A minibinder for a pyridoxamine 5'-phosphate oxidase domain protein

The target, a pyridoxamine 5'-phosphate oxidase N-terminal domain-containing protein from Dictyobacteraceae: MPTFSTMFQSLLAAEYLNLTTFRKDGRAVPTPVWFAEANGVLYVETGKEYGKVKRIRHTARVTLAPCTVRGKVTGPLFSGEARLVTTTAEVFVAKGAMQRKYGWKRSLYYFASELFAIFSRKASDDFAYLAIHPSLSQQE

The starting binder, 75 residues long: PKFRIYFVDVDGRLLFLIPIPLEDGKWKIFFARLDDNGNPVPIAASELTDDERRKLFEVYNSGDPDYNILEAEAQ

Backbone model:
């Protein structure tokens, strides 16, 4: 029988997180994202002007599950609270965690994003970091 | 998604195919490899062997998003 710790470790190993944020009216908005853990906190790198950032500002509650690149959930659901990372020190922690987990995939993504910005004549997204604190409601 | 990145591993080296949409609705294919530090480096199509080109375009033409593809994050 899997424990909470075993299930949580399985989440951390997944390439994608199905991060669900909520509108003010309570409607759930699931999105698949890259994520990386440091010191029990899950970090997400996302566009500063994306809807999930706006939603978190008024509703910190989120749900979390491992998923495929297309968002198909592959494991247990967890609850959590998200906040925007605001300090340079914590941004450094989040960047380090993301680089350790994704490595060349992250570097290549940025390379392609620059090509897209230049040749599609579209502005590059400014990035923000979310910090997600998983719920420990099942603590013994 | 804004863009996709297709890749193959040929003899332990990763090669990338990156189709980018242009302003006029057409698009351009970029190729890349990793340097010794893991940083992306653009390469010209003429730098690919026939085998490398064939393998890259096989992935690109397959249409399978679960194979050898990185996608831009959705909102």
């Amino acid at each position: 029988m899997p424990t909470f710790s075993t299930m949580f470790q399985s989440l951390l190993a997944a390439e994608y997180l199905n991060l669900t944020t909520f509108r003010k009216d309570g409607r759930a908005v699931p999105t698949p994202v890259w994520f990386a853990e440091a010191n029990g906190v899950l970090y997400v790198e996302t566009g500063k002007e994306y809807g999930k950032v706006k939603r978190i500002r008024h509703t910190a509650r989120v749900t979390l599950a491992p998923c495929t690149v297309r968002g198909k959930v592959t494991g247990p659901l967890f609850s959590g609270e998200a906040r925007l990372v605001t300090t340079t020190a914590e941004v450094f922690v989040a960047k380090g965690a993301m680089q350790r987990k994704y490595g060349w995939k992250r570097s290549l993504y940025y390379f392609a994003s620059e090509l897209f910005a230049i040749f599609s004549r579209k502005a590059s997204d400014d990035f923000a970091y979310l910090a997600i604190h998983p719920s420990l409601s099942q603590q013994e | 998604p804004k863009f996709r990145i297709y890749f193959v591993d040929v003899d332990g080296r990763l090669l990338f195919l990156i189709p980018i949409p242009l302003e006029d609705g057409k698009w351009k294919i970029f190729f890349a490899r990793l340097d010794d530090n893991g940083n992306p480096v653009p390469i010209a199509a003429s730098e690919l062997t026939d085998d490398e080109r064939r393998k890259l375009f096989e992935v690109y033409n397959s249409g399978d998003p679960d194979y050898n593809i990185l996608e831009a994050e959705a909102q």

The site centres on a largely hydrophobic helical stretch of the target, from Trp104 to Ser120. The binder covers it with nonpolar side chains from its strands and N-terminal loop, while its C-terminal tail reaches target Tyr50, Lys52 and Arg70. All structures and outcomes here are computed predictions, and none comes from an assay.

Each round edits the current lead, initially the starting binder, and is compared with it. Edited residues always belong to the binder.

1. Alanine 72 to arginine, alanine 74 to proline and glutamine 75 to arginine raise predicted affinity, and this variant becomes the current lead. Ala72 touched only target Tyr109; Arg72 adds packing against target Trp34 and Phe127, a backbone hydrogen bond with that tryptophan and a salt bridge to target Glu45. Pro74 settles against target Tyr16, Pro32 and Val69, whereas position 75 gives up target Tyr50. Better anchoring of the tail is the likely benefit, though no edit is tested alone.

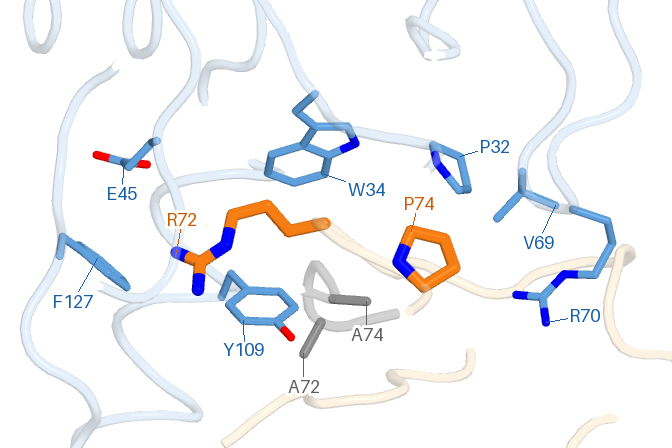
Alanine 72 to arginine and alanine 74 to proline near target Pro32, Trp34 and Glu45, with the old binder laid onto the new pose (old side chains gray, new orange, target blue). Throughout, dashed lines are the polar contacts of just the one model drawn; some don't hold up in repeat predictions, and the text doesn't count them.

2. Glutamate 71 to methionine is expected to give a stronger binder and is carried forward. The position loses its salt bridge to target Arg70, but its backbone now hydrogen bonds to target Trp34 as well as Tyr16. Binder Asp64 and Pro65 gain backbone hydrogen bonds to target Arg70, while binder Arg72 loses its salt bridge. The improvement seems to come from how the surrounding backbone settles.

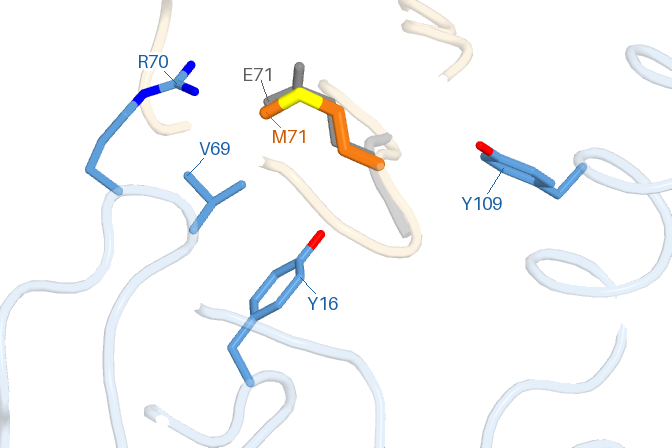
Glutamate 71 to methionine, with target Tyr16, Val69, Arg70 and Tyr109.

3. Arginine 4 to glutamate lowers predicted affinity and is dropped. Arg4 lies near target Arg70, so reversing its charge might be expected to help, yet Glu4 finds no lasting partner. Binder Lys2 leaves target Tyr50, and binder Phe3 loses its backbone hydrogen bond to target Tyr109. Disturbing the N-terminal loop may cost more than relieving the repulsion gains.

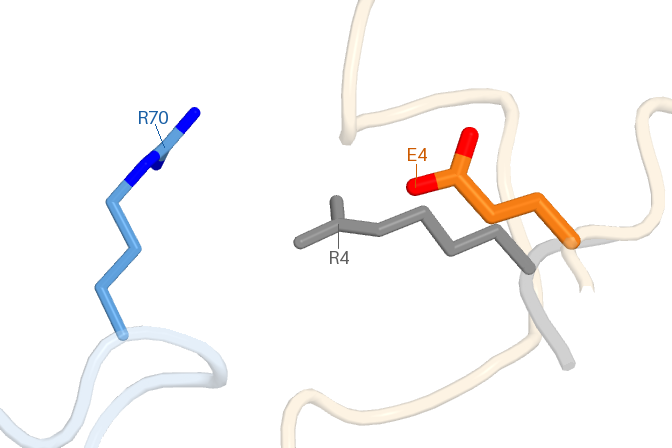
Arginine 4 to glutamate, with target Arg70.

4. With leucine 22 to phenylalanine and proline 40 to alanine, the design is expected to be a weaker binder, so the current lead stays. Phe22 meets target Phe119 just as leucine did. Ala40 retains target Leu108 and Phe111 but no longer reaches Ser107. Losing the proline ring's packing and rigidity is a plausible cause, although the larger residue at 22 may contribute.

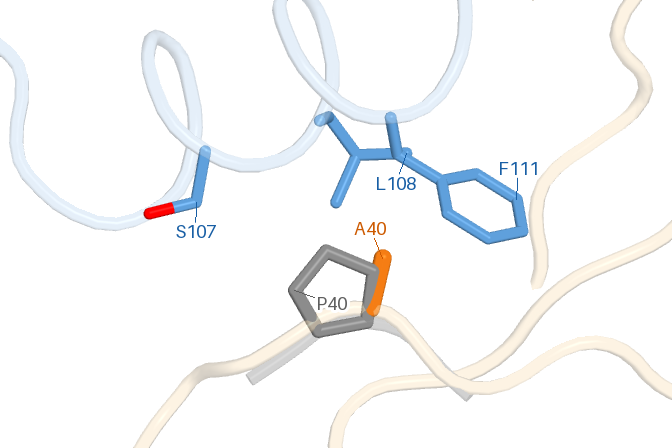
Proline 40 to alanine, with target Ser107, Leu108 and Phe111.

5. Isoleucine 5 to leucine, glutamate 23 to aspartate and proline 40 to serine make predicted affinity much lower, and none is kept. Leu5 loses target Tyr109, and Ser40 loses target Ser107 while placing a hydroxyl beside nonpolar side chains. Asp23 trades target Ser120 for a salt bridge to target Arg121, which apparently cannot offset the poorer packing along the helix.

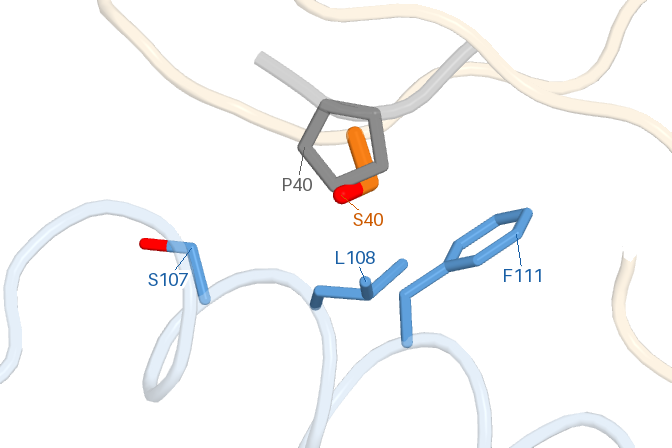
Proline 40 to serine, with target Ser107, Leu108 and Phe111.

6. Glutamate 23 to lysine, aspartate 64 to phenylalanine and arginine 75 to isoleucine yield a weaker predicted binder, which is set aside. Lys23 gains a backbone hydrogen bond with target Phe119. However, Phe64 cannot keep the salt bridge to target Arg70, and Ile75 drops the contact with target Pro32. The separate effects cannot be untangled.

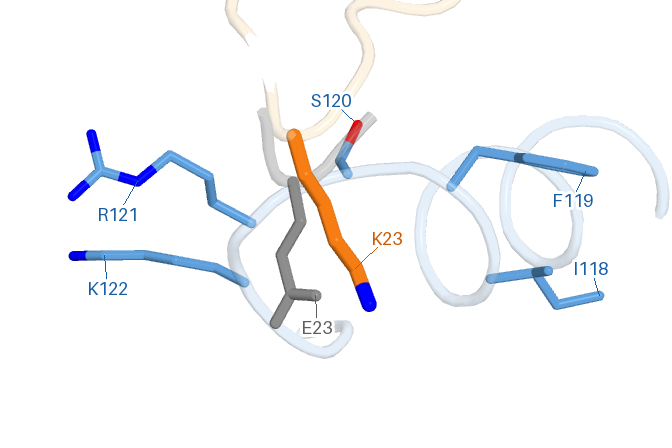
Glutamate 23 to lysine, with target Phe119, Ser120 and Arg121.

7. After proline 40 to tyrosine and arginine 75 to methionine, predicted affinity is far lower, and the current lead stands. Pro40 rested against target Ser107, Leu108 and Phe111, and Arg75 against target Pro32. The variant cannot be placed reliably, so its contacts are unknown. Tyrosine may simply be too large for the space beside the helix.

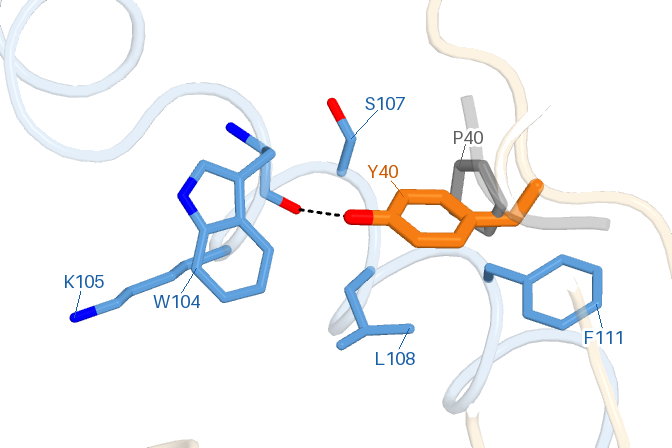
Proline 40 to tyrosine, with target Trp104, Ser107, Leu108 and Phe111.

8. Leucine 70 to alanine is expected to weaken binding and is not retained. Leucine lay against target Lys105 and Leu108; alanine loses both and instead makes a backbone hydrogen bond to target Tyr16. The binder shifts, shedding contacts at its N-terminus too. This suggests that the leucine's nonpolar bulk braces the tail against the helix.

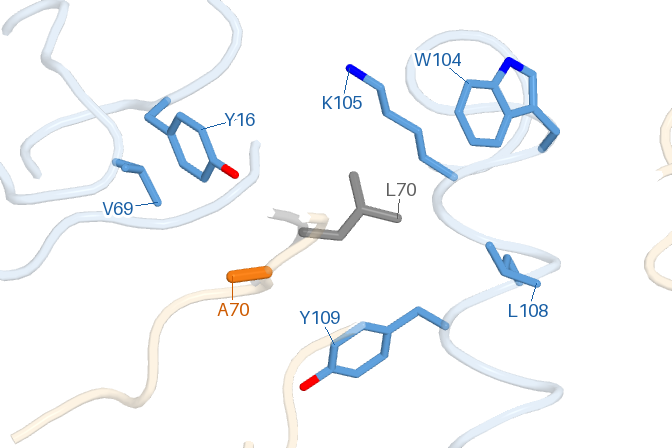
Leucine 70 to alanine, with target Tyr16, Lys105 and Leu108.

9. Isoleucine 20 to lysine and phenylalanine 30 to leucine sharply lower predicted affinity, and both are discarded. In the current lead, these positions together cover target Ala112, Leu115, Phe116 and Phe119. No dependable binding arrangement emerges for the variant. A charge on this oily surface is probably costly, and the smaller residue at 30 may add to the loss.

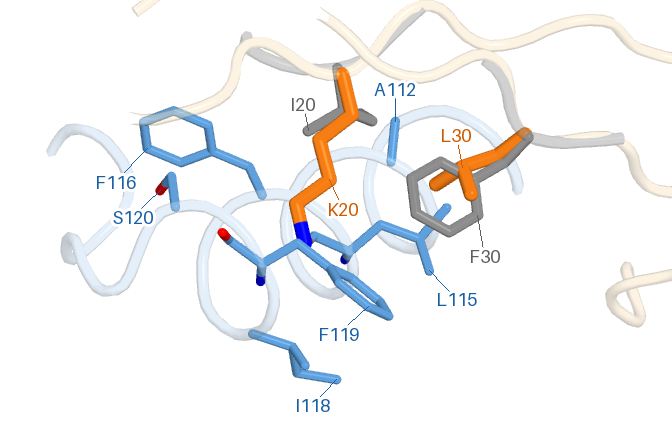
Isoleucine 20 to lysine and phenylalanine 30 to leucine, laid onto the earlier design's pose near target Leu115, Phe116 and Phe119.

10. With isoleucine 20 to tryptophan and proline 42 to phenylalanine, the design is expected to be a much weaker binder and goes no further. Ile20 sat against target Ala112, Leu115 and Phe116, and Pro42 against target Phe111. The new placement is too uncertain for contacts to explain the result. Both replacements are hydrophobic, so excess bulk is a reasonable guess.

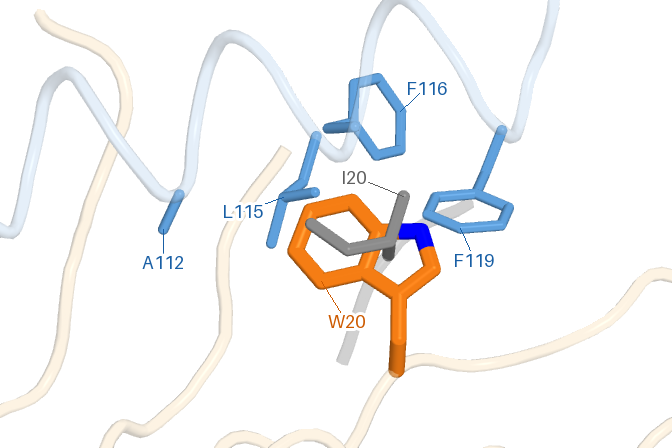
Isoleucine 20 to tryptophan, with target Ala112, Leu115, Phe116 and Phe119.

11. Glutamate 23 to methionine and aspartate 64 to glutamate leave predicted affinity about the same, and the current lead is kept. Met23 adds target Arg121 to the existing Ser120 contact. Glu64 keeps the backbone hydrogen bond to target Arg70 but loses the packing and salt bridge. Either both positions are tolerant or their effects cancel.

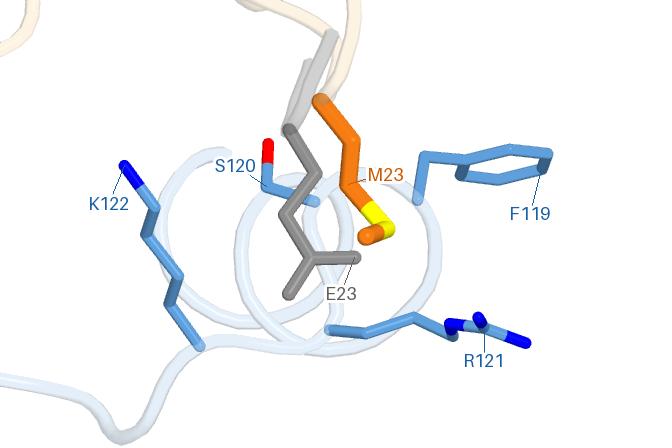
Glutamate 23 to methionine, with target Ser120 and Arg121.

12. Isoleucine 20 to leucine, aspartate 64 to alanine and methionine 71 to leucine give much lower predicted affinity and are rejected. Leu20 loses target Ala112, and Ala64 lets go of target Arg70. Leu71 touches target Tyr109 in place of the backbone hydrogen bonds to target Tyr16 and Trp34. The binder shifts, perhaps because strand and tail are loosened together.

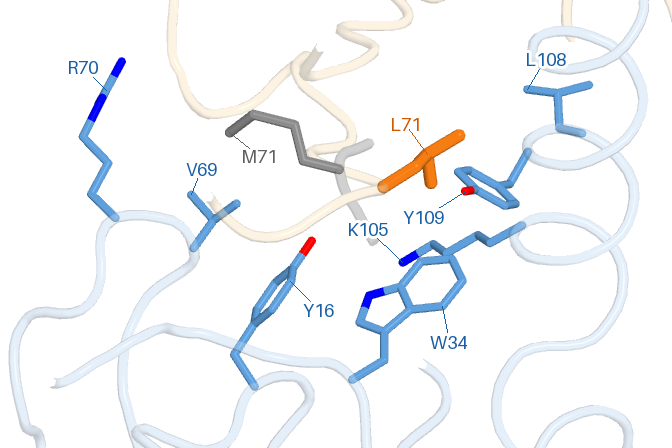
Methionine 71 to leucine, with target Tyr16, Trp34 and Tyr109.

13. Leucine 34 to aspartate is expected to make a far weaker binder, so leucine stays. It rested on target Trp104, whereas aspartate holds no stable contact. Binder Phe7 picks up that tryptophan, but N-terminal contacts with target Tyr50 and Tyr109 are lost. A short, charged side chain appears to be a poor substitute for nonpolar cover of the indole ring.

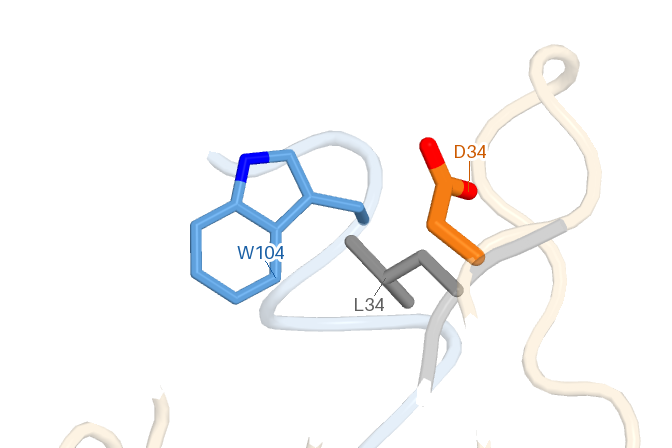
Leucine 34 to aspartate, with target Trp104.

14. Phenylalanine 3 to glutamine, glutamate 23 to leucine and phenylalanine 30 to methionine lower predicted affinity and are not adopted. Gln3 hydrogen bonds to target Ser113 but loses target Ala112, and binder Pro1 and Lys2 also lose contacts. Leu23 adds target Arg121, while Met30 keeps target Leu115 and Phe119. Aromatic rings may suit this ring-rich helix better than flexible chains do.

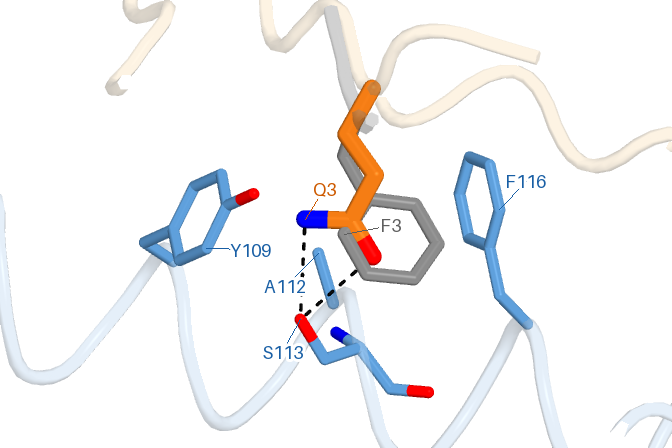
Phenylalanine 3 to glutamine, with target Tyr109, Ala112, Ser113 and Phe116.

15. Isoleucine 5 to leucine, arginine 72 to phenylalanine and glutamate 73 to aspartate produce a weaker predicted binder, leaving the current lead in place. Leu5 again loses target Tyr109. Phe72 abandons target Trp34, Tyr109 and Phe127 and only grazes target Val69 and Arg70. The shorter Asp73 loses glutamate's hydrogen bond to target Thr46 and salt bridge to target Lys52. Binder Pro74 takes over the backbone pairing with target Trp34, suggesting that the tail has slipped.

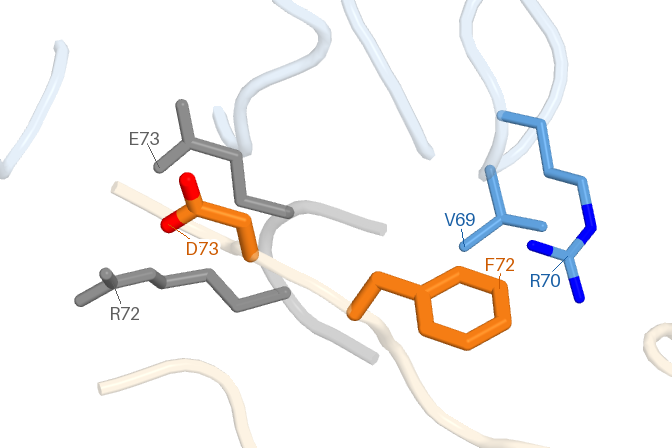
Arginine 72 to phenylalanine and glutamate 73 to aspartate near target Val69 and Arg70, with the old binder laid onto the new pose.

16. With glutamate 23 to glutamine, proline 42 to serine and glutamate 73 to proline, predicted affinity is much lower, and the variant is dropped. Gln23 keeps target Ser120 and adds Arg121, while Ser42 still meets target Phe111. Pro73 exchanges target Val33, Thr46, Tyr50 and Lys52 for Tyr109. That is the most visible loss, though a polar serine beside an aromatic ring may also matter.

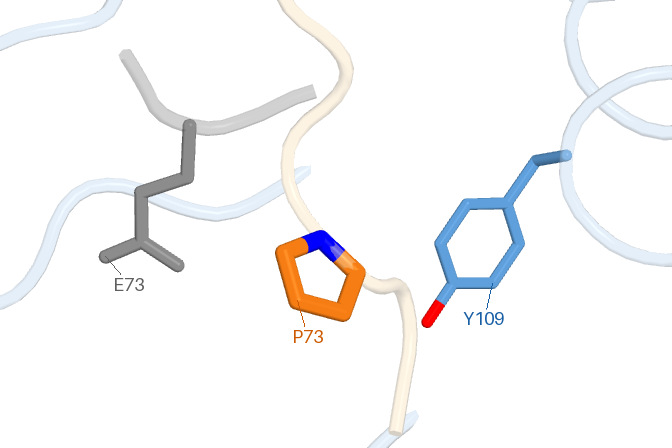
Glutamate 73 to proline near target Tyr109, with the old binder laid onto the new pose.

17. Proline 42 to leucine and isoleucine 69 to valine are expected to give a stronger binder, which becomes the current lead. Leu42 keeps target Phe111 and extends to target Leu115. Ile69 only brushed target Arg70, and its replacement has no persistent contact. Binder Arg72 also gains packing against target Glu45 and Thr46. Fuller cover of the helix is the likelier explanation, but the round does not separate the edits.

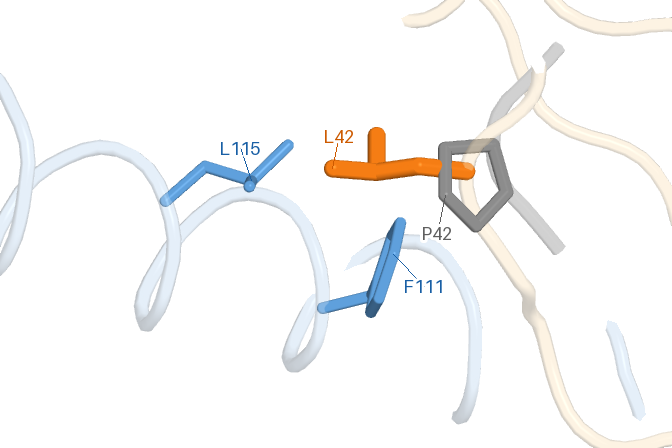
Proline 42 to leucine, with target Phe111 and Leu115.

The best design combines rounds 1, 2 and 17, and its predicted affinity is far higher than that of the starting binder. Its sequence is: PKFRIYFVDVDGRLLFLIPIPLEDGKWKIFFARLDDNGNPVLIAASELTDDERRKLFEVYNSGDPDYNVLMREPR

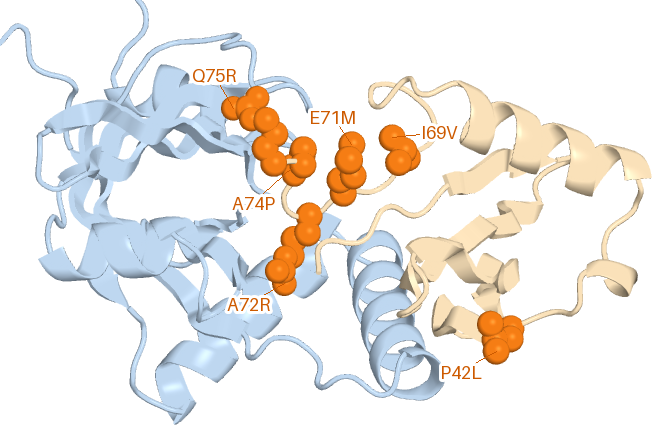
The final complex, with the target pale blue, the binder pale orange and side chains that differ from the start as orange spheres.

The predictions favor a closely fitted nonpolar face along the target helix. Binder Phe7, Leu14, Phe16 and Leu34 surround target Trp104, and binder Pro40 and Leu42 cover target Phe111. Binder Phe3, Ile5, Ile18, Ile20, Leu22 and Phe30 spread along the helix as far as target Phe119. Single edits support leucine at binder positions 34 and 70, methionine over glutamate at 71 and arginine over glutamate at 4. The other preferences rest on contacts and combined edits.

They also favor a tail anchored beside the helix: backbone hydrogen bonds from binder Met71 and Arg72 to target Trp34, a glutamate at 73 long enough to reach target Thr46 and Lys52, and a compact proline at 74. Binder position 23, at the rim, shows no clear preference. The changes to avoid, by these predictions, are charge in the hydrophobic face, large aromatic residues at binder positions 20, 40 and 42, trimming binder Pro40 or Leu70, and replacements that unseat the tail.